Q: The target is a DUF6415 family natural product biosynthesis protein from Streptomyces, or possibly one domain of it: MEQETGTGSVDSLLGEAFDAGRQHVPHERFVDLDKLLREEIDRLVPMVEQLAGSSSIKYRSREWYACDNALLSADYAKSFRLPDFGPTACALQVAELARRIRELQKVLREVGGVQP

The starting minibinder is: MDVERRIRRLAREIKRRLRKDEKELERLLDRIVDIAEKDMAEDDKEWIVEAFVVGLENIPEGGSRKDFAQFLKVLLKFLKFYRKRFKRERRRR

Here is the predicted structure of the unmutated complex.
Amino acid sequence: MEQETGTGSVDSLLGEAFDAGRQHVPHERFVDLDKLLREEIDRLVPMVEQLAGSSSIKYRSREWYACDNALLSADYAKSFRLPDFGPTACALQVAELARRIRELQKVLREVGGVQP
Amino acid sequence: MDVERRIRRLAREIKRRLRKDEKELERLLDRIVDIAEKDMAEDDKEWIVEAFVVGLENIPEGGSRKDFAQFLKVLLKFLKFYRKRFKRERRRR
């Protein structure tokens, strides 16, 4: 039993979030997913901020805007609370947080050359 | 079938399942389709298709109407944000 490693990898977390709308997910699990997804966003955001502020990236370049867009989108998605009920609305929210993580990862990989 | 036709087809399916007294839901859905057709990036259109598929699976039997209404309201908020992002990028071309 792997209680300490309930999510496993980030890839497993994202997969569960994307599939949640097509499964019977109890609300407590949506709360857990929401928390874990937000923690991962919080881990990645400072890395993208550092990348956007680095001397290797010209202000208002294509690369800078990719970072800025990912940061603005992550901030917007985090501004929504998980709904108190309703598995369809909850599934939309956790999938959106997962999409934001994918975008942050993509920027780190493609602009920064960083393996997240 | 292109993604915009898929969006319209799925929206029509959802509309058929709405009751006559659910005009607020119909208006939300019409607004979502209008934004999706005119002012969204292709990746965001694909996401709308996936969202609509999930919505259809939950309307007829197991899903509550309240859940679906909240789903459409949240979806519309995200679409408005992604429209703003799309228009910002288009102006920079």
């Amino acid at each position: 039993m792997e209680q300490e490693t309930g999510t496993g990898s980030v890839d497993s977390l994202l997969g569960e979030a994307f599939d949640a709308g097509r499964q019977h997910v109890p609300h407590e699990r949506f709360v857990d997913l929401d928390k874990l997804l937000r923690e991962e966003i919080d881990r990645l955001v400072p890395m993208v901020e550092q990348l956007a502020g680095s001397s290797s990236i010209k202000y208002r370049s294509r690369e800078w805007y990719a970072c800025d867009n990912a940061l603005l989108s992550a901030d917007y998605a985090k501004s929504f609370r998980l709904p108190d009920f309703g598995p369809t609305a909850c599934a939309l929210q956790v999938a959106e947080l997962a999409r934001r993580i994918r975008e942050l990862q993509k920027v780190l990989r493609e602009v920064g050359g960083v393996q997240p | 079938m292109d993604v915009e036709r898929r969006i319209r087809r799925l929206a029509r399916e959802i509309k058929r399942r709405l009751r006559k007294d659910e005009k607020e839901l119909e208006r939300l859905l019409d607004r979502i389709v209008d934004i999706a057709e005119k002012d969204m990036a292709e990746d965001d259109k694909e996401w709308i298709v996936e969202a609509f598929v999930v919505g259809l699976e939950n309307i007829p039997e197991g899903g509550s109407r309240k859940d679906f209404a909240q789903f459409l309201k949240v979806l519309l908020k995200f679409l408005k944000f992604y429209r703003k992002r799309f228009k910002r990028e288009r102006r920079r071309r």

A: Every structure and outcome here comes from computational prediction of the binding interface, not from measurement.

Q: Is changing the binder's Leu75 to Ile and Tyr82 to His bad news for predicted binding?

A: Yes, it suffers badly, so the starting design remains the current lead. Both positions are on helix 4. Ile75 still meets the target's Leu92. His82 keeps the hydrogen bond to the target's Glu96 but loses tyrosine's snug fit there and its bond to Arg100. The binder's Asp67 also loses backbone hydrogen bonds to the target's Thr88 and Ala89. The smaller ring may be responsible, but the changes are not separated.

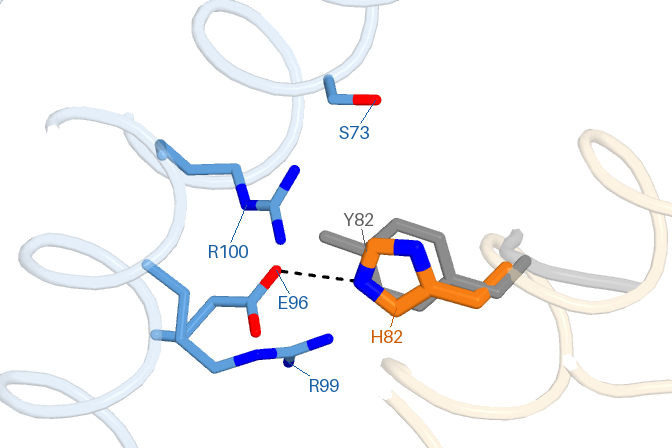
Tyr82 to His near the target's Glu96, Arg99 and Arg100, with the old side chain gray, the new one orange and target residues blue. In every panel, a dashed line is a polar contact in that particular model; the text counts only contacts that most of the models share.

Q: Should Trp47 to Asn with Asn58 to Thr be considered a downgrade from the current lead?

A: No, it is predicted to be a lateral move, and neither is kept. On helix 3, Asn47 still touches the target's Arg99 but gives up Leu92, while Thr58 settles closer against the target's Gly21 and Thr88. One salt bridge disappears and another forms nearby, so gains may offset losses.

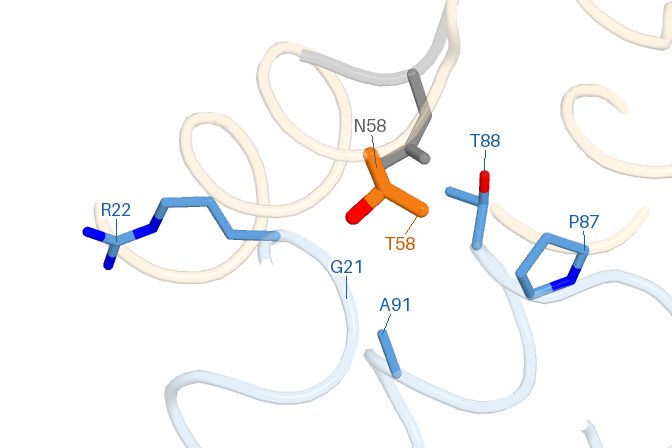
Asn58 to Thr near the target's Gly21 and Thr88, with the old binder overlaid on the new pose.

Q: Is the Phe81 to Ile variant predicted to bind more strongly?

A: No, it appears comparable, and Phe81 stays. This helix 4 ring lies against the target's Leu72, Ser73 and Tyr76. Isoleucine keeps Leu72 and Tyr76, suggesting that a nonaromatic hydrophobic group can serve here.

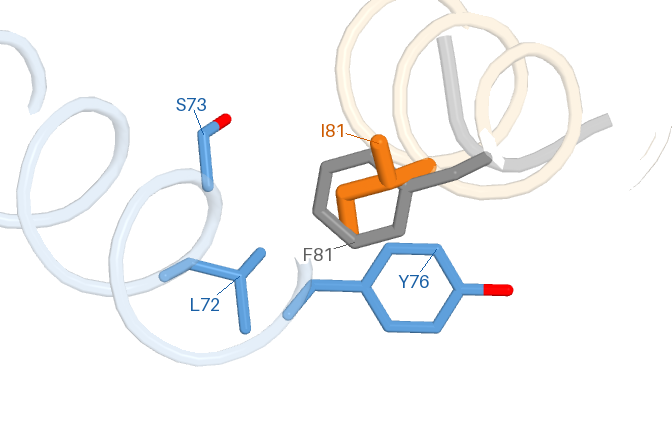
Phe81 to Ile beside the target's Leu72, Ser73 and Tyr76.

Q: Does Phe71 to Thr with Phe78 to Met retain, exceed or fall short of the current lead's binding?

A: It retains it in the model, and is set aside. On helix 4, Thr71 keeps the ring's contacts with the target's Thr88, Ala89 and Leu92 and adds a hydrogen bond to the Ala89 backbone. Flexible Met78 still covers the target's Tyr76, Phe80 and Glu96, though not Ala77. Preserving most of that coverage may be enough.

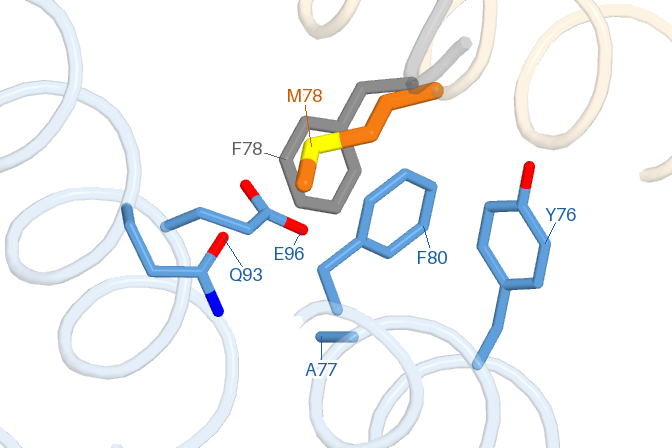
Phe78 to Met among the target's Tyr76, Ala77, Phe80 and Glu96.

Q: Would Asn58 to Asp with Asp67 to Glu strengthen the binder's grip?

A: No, the predicted grip weakens, and both are dropped. Asp58 gains a hydrogen bond to the target's Thr88. On helix 4, however, Asp67 bonds to the Thr88 side chain and the backbone of Thr88 and Ala89, where a target helix begins and a negative charge is well suited. Glu67 loses those bonds and lies against the target's Phe85 and Gly86. Its extra length is the likely problem, though it is not tested alone.

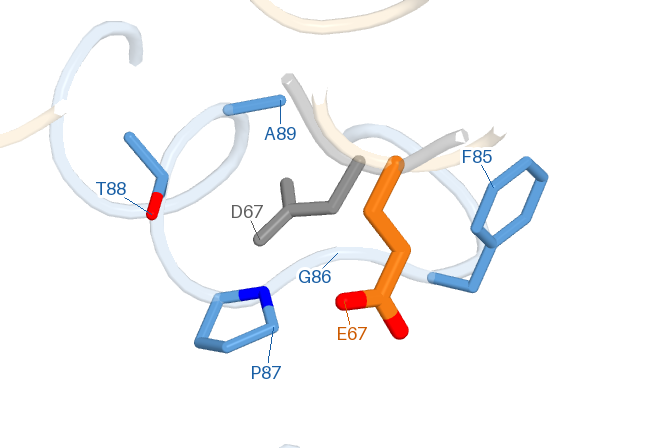
Asp67 to Glu beside the target's stretch from Phe85 to Ala89.

Q: How does Glu50 to Asp with Val54 to Ala stack up against the current lead?

A: Behind it on predicted binding, so neither stays. Both shorten helix 3 side chains. Asp50 loses glutamate's salt bridge with the target's Arg22, while Ala54 still touches the target's Gly21. The binder's Glu57 comes against Arg22, apparently without making up the difference. Lost reach plausibly matters, but either change could contribute.

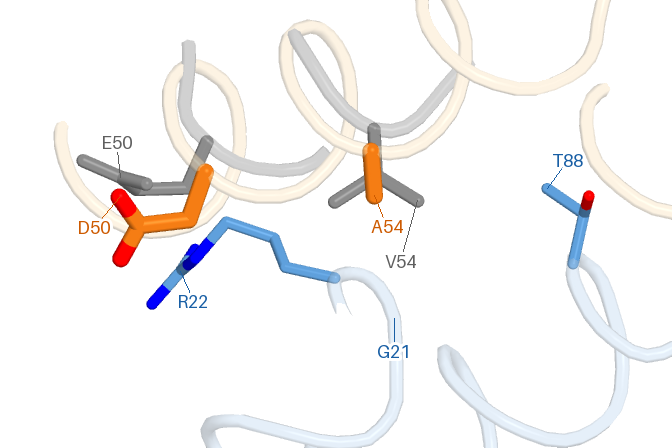
Val54 to Ala and Glu50 to Asp near the target's Gly21 and Arg22.

Q: Does Val53 to Ser spell trouble for binding?

A: No, good news: predicted binding rises, and this becomes the current lead. Valine on helix 3 only grazes the target's Arg22, whereas serine hydrogen-bonds to it, and the binder's Val54 now rests against that arginine too. A small hydroxyl probably suits the charged group better than a greasy branch does.

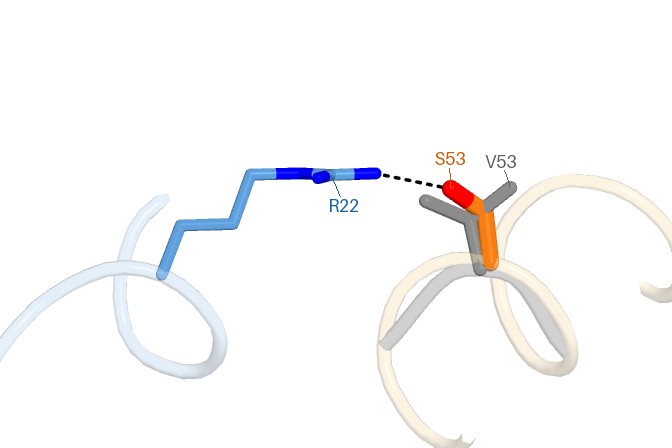
Val53 to Ser beside the target's Arg22.

Q: Would Phe81 to Tyr count as a downgrade?

A: No, the prediction is essentially a sideways move, and it is not adopted. Tyrosine hydrogen-bonds to the side chain and backbone of the target's Ser73 but leaves Leu72. Elsewhere, the binder's Asp67 loosens its hold and its Arg88 loses a salt bridge, which may cancel any benefit.

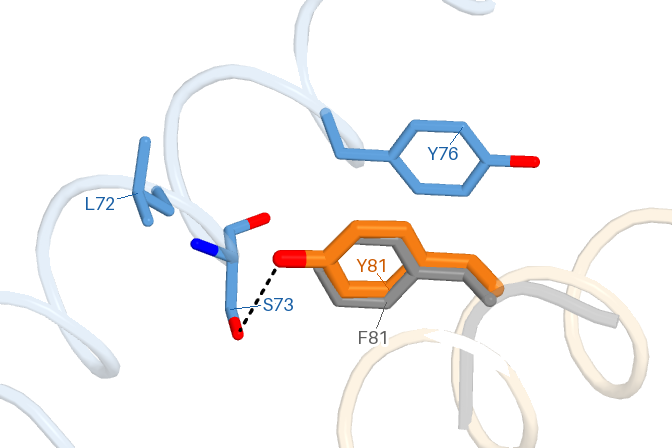
Phe81 to Tyr near the target's Leu72, Ser73 and Tyr76.

Q: Is Phe81 to Trp expected to bind the target more tightly?

A: No, it looks comparable, so phenylalanine remains. Tryptophan keeps the target's Leu72, Ser73 and Tyr76 and adds a hydrogen bond to Ser73. The site seems to accept varied hydrophobic shapes without rewarding that bond, perhaps because it merely replaces one to water.

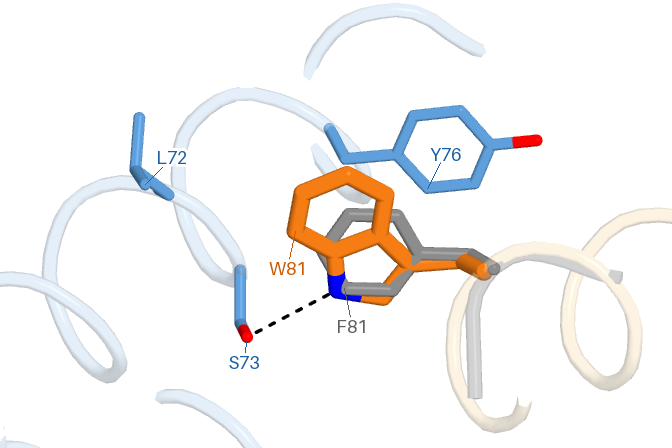
Phe81 to Trp against the target's Leu72, Ser73 and Tyr76.

Q: Does Trp47 to Phe with Val74 to Leu match, exceed or fall short of the current lead?

A: It exceeds it in predicted binding, and both carry forward in the new current lead. Phe47 keeps the target's Leu92 and Arg99 and adds Ala95. On helix 4, Val74 touches only the target's Leu92, while the longer leucine also reaches Phe80 and Gln93. The binder's Gln70 gains a hydrogen bond to the target's Phe85 backbone. Fuller hydrophobic burial is a likely reason, though this step cannot divide the credit.

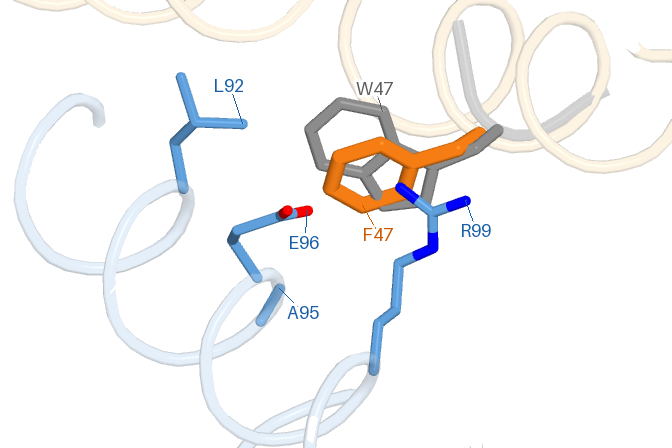
Trp47 to Phe near the target's Leu92, Ala95 and Arg99.

Q: Would Arg16 to Glu with Glu89 to Ala tighten the grip?

A: No, modelled binding stays roughly where it is, and neither is kept. Position 16, on helix 1, has no lasting target contact with either charge. Ala89, late in helix 4, gives up a hydrogen bond to the target's Asn69, which appears dispensable.

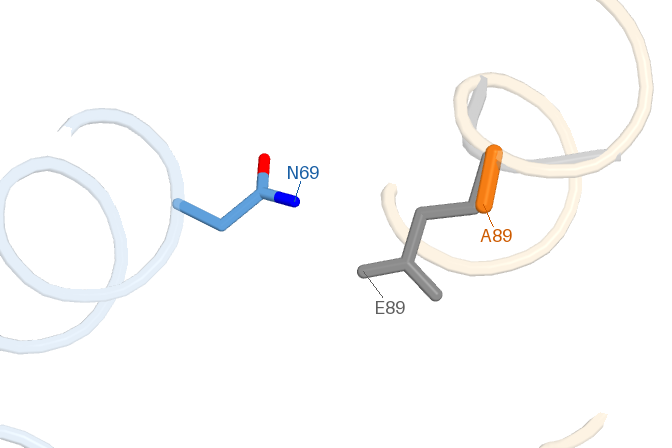
Glu89 to Ala near the target's Asn69.

Q: How does Glu89 to Arg compare with the current lead?

A: Roughly level in the prediction, so Glu89 stays. Arginine only brushes the target's Asn69 instead of bonding to it. Tolerating a reversed charge suggests that this position contributes little.

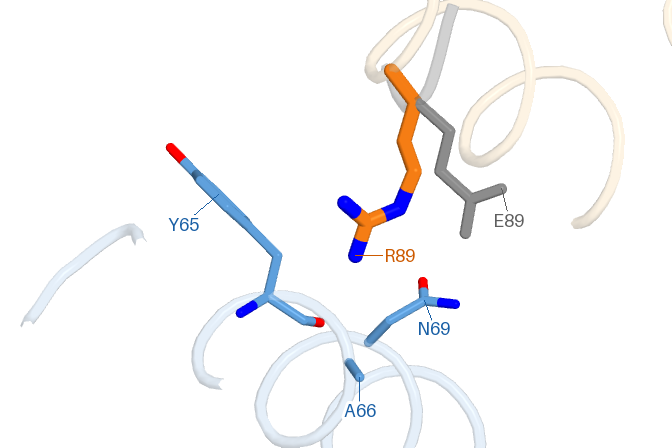
Glu89 to Arg near the target's Tyr65, Ala66 and Asn69.

Q: Is Ala51 to Val with Phe71 to Glu bad news for binding?

A: Yes, predicted binding suffers greatly, and both are discarded. Val51, on helix 3, presses against the target's Leu92, which alanine hardly reaches. Glu71 still meets the target's Thr88, Ala89 and Leu92, but puts a charge on a largely nonpolar patch. The binder's Phe47 loses the target's Leu92 and Ala95, and its Ser53 loses the bond to Arg22. Burying charge is probably costly, given that neutral threonine is tolerated in an earlier pair, but crowding by valine could also contribute.

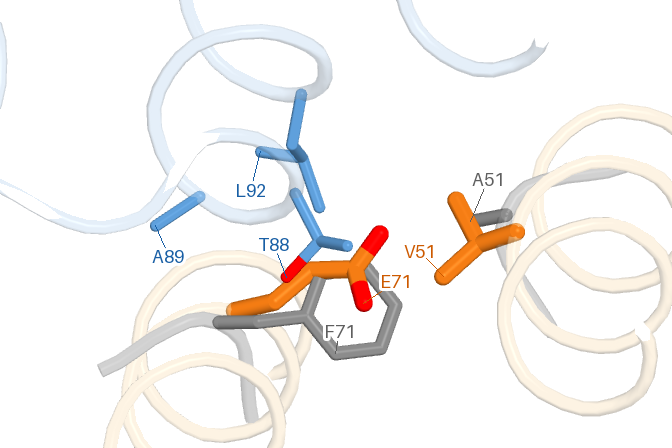
Phe71 to Glu and Ala51 to Val around the target's Thr88, Ala89 and Leu92.

Q: Should Glu89 to Gln be seen as a downgrade?

A: No, it is computed to be a lateral move and is not kept. Glutamine has a similar shape without the charge, and trades the hydrogen bond to the target's Asn69 for a faint touch. As with alanine and arginine, the bond seems not to be missed.

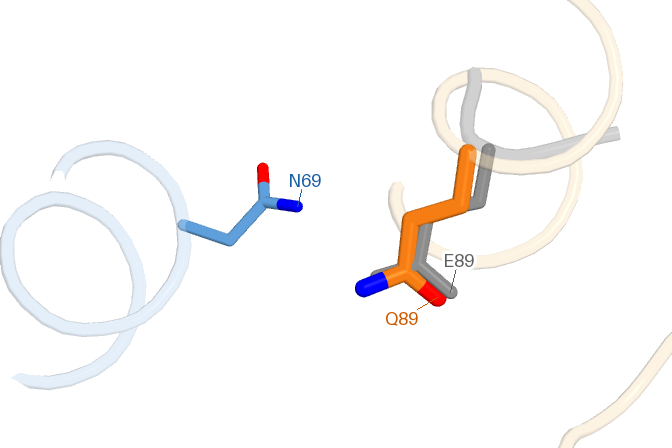
Glu89 to Gln beside the target's Asn69.

Q: Is the Arg88 to Ala variant predicted to bind more strongly?

A: No, it appears comparable, and arginine stays. The change removes helix 4's salt bridge with the target's Asp68 and a hydrogen bond to Asn69. Such links at the edge of an interface compete with water, which may explain their small worth.

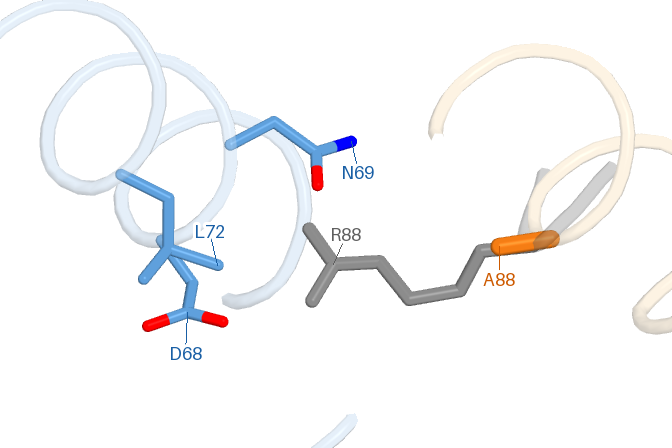
Arg88 to Ala near the target's Asp68, Asn69 and Leu72.

Q: Does Leu74 to Val retain, exceed or fall short of the current lead's binding?

A: It falls short in the model, so leucine stays. Valine keeps the target's Leu92 but cannot reach Phe80 or Gln93, and the binder's Gln70 loses its bond to the target's Phe85 backbone. This reversal isolates Leu74 as a contributor, probably through its reach, but does not show whether the binder's Phe47 also helps.

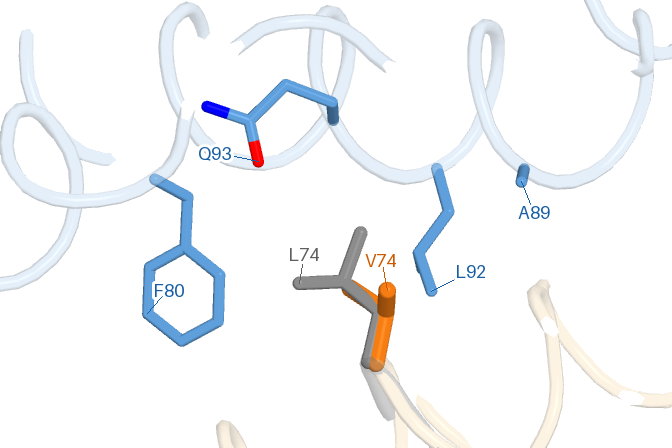
Leu74 to Val among the target's Phe80, Leu92 and Gln93.

Q: Would Gln70 to Met strengthen the hold on the target?

A: No, predicted binding hardly moves, and glutamine remains. On helix 4, methionine exchanges the hydrogen bond to the target's Phe85 backbone for nonpolar contact spanning Pro83, Phe85 and Ala89. The two seem to be of similar value.

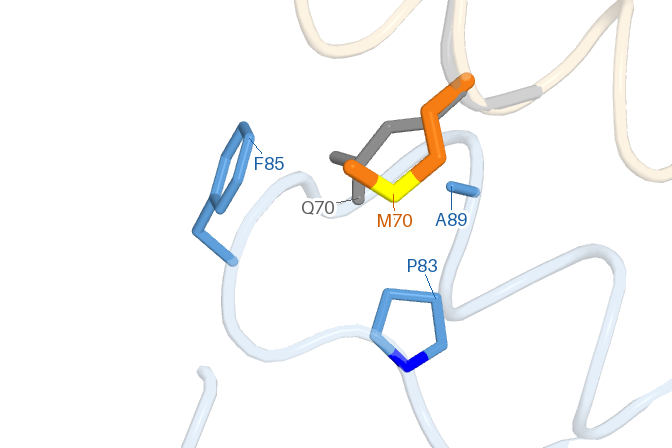
Gln70 to Met near the target's Pro83, Phe85 and Ala89.

Q: Where does Glu42 to Arg with Lys84 to Ala stand against the current lead?

A: Roughly level on predicted binding, and neither is adopted. Position 42 on helix 3 and position 84 on helix 4 make no sustained target contact before or after, so there is little for the target to sense.

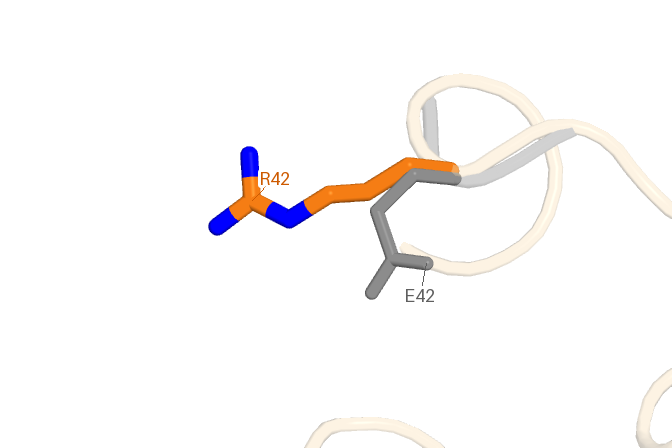
Glu42 to Arg, with no target residue close enough to be drawn.

Q: Which design is best overall?

A: The one carrying Trp47 to Phe, Val53 to Ser and Val74 to Leu. It is predicted to bind far better than the start, with a confidently modelled interface.

Its sequence is: MDVERRIRRLAREIKRRLRKDEKELERLLDRIVDIAEKDMAEDDKEFIVEAFSVGLENIPEGGSRKDFAQFLKLLLKFLKFYRKRFKRERRRR

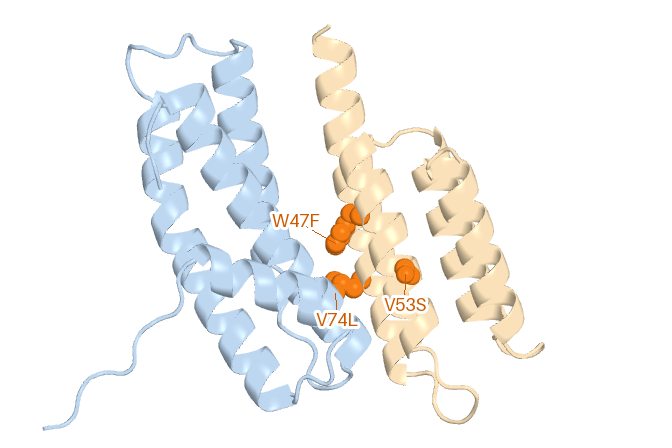
The final complex, with the target pale blue, the binder pale orange and side chains that differ from the start as orange spheres.

Q: What does this target want from a binder?

A: The predictions favor hydrophobic cover from helices 3 and 4 around the target's Leu92 and Phe80, supplied by the binder's Phe47, Phe71, Leu74, Leu75 and Phe78. The clearest preference is for leucine's reach over valine's at 74. Binder position 81 accepts various sizeable hydrophobic groups against the target's Tyr76.

Around that core, they favor well-placed polar groups. The target's Arg22 suits a small hydroxyl at binder position 53, alongside Glu50 and Glu57. The binder's short, acidic Asp67 fits the target's Thr88 and Ala89, and its Tyr82 both covers and bonds to the target's Glu96. Support for positions 50, 67 and 82 comes from paired changes, so it is less certain.

With that same caveat, the predictions argue against a charge at binder position 71 or crowding at 51, shorter side chains at 50 and 54, a longer one at 67, and His82 combined with Ile75. Binder positions 70, 88 and 89 are forgiving, and extra hydrogen bonds from 81 bring no predicted gain.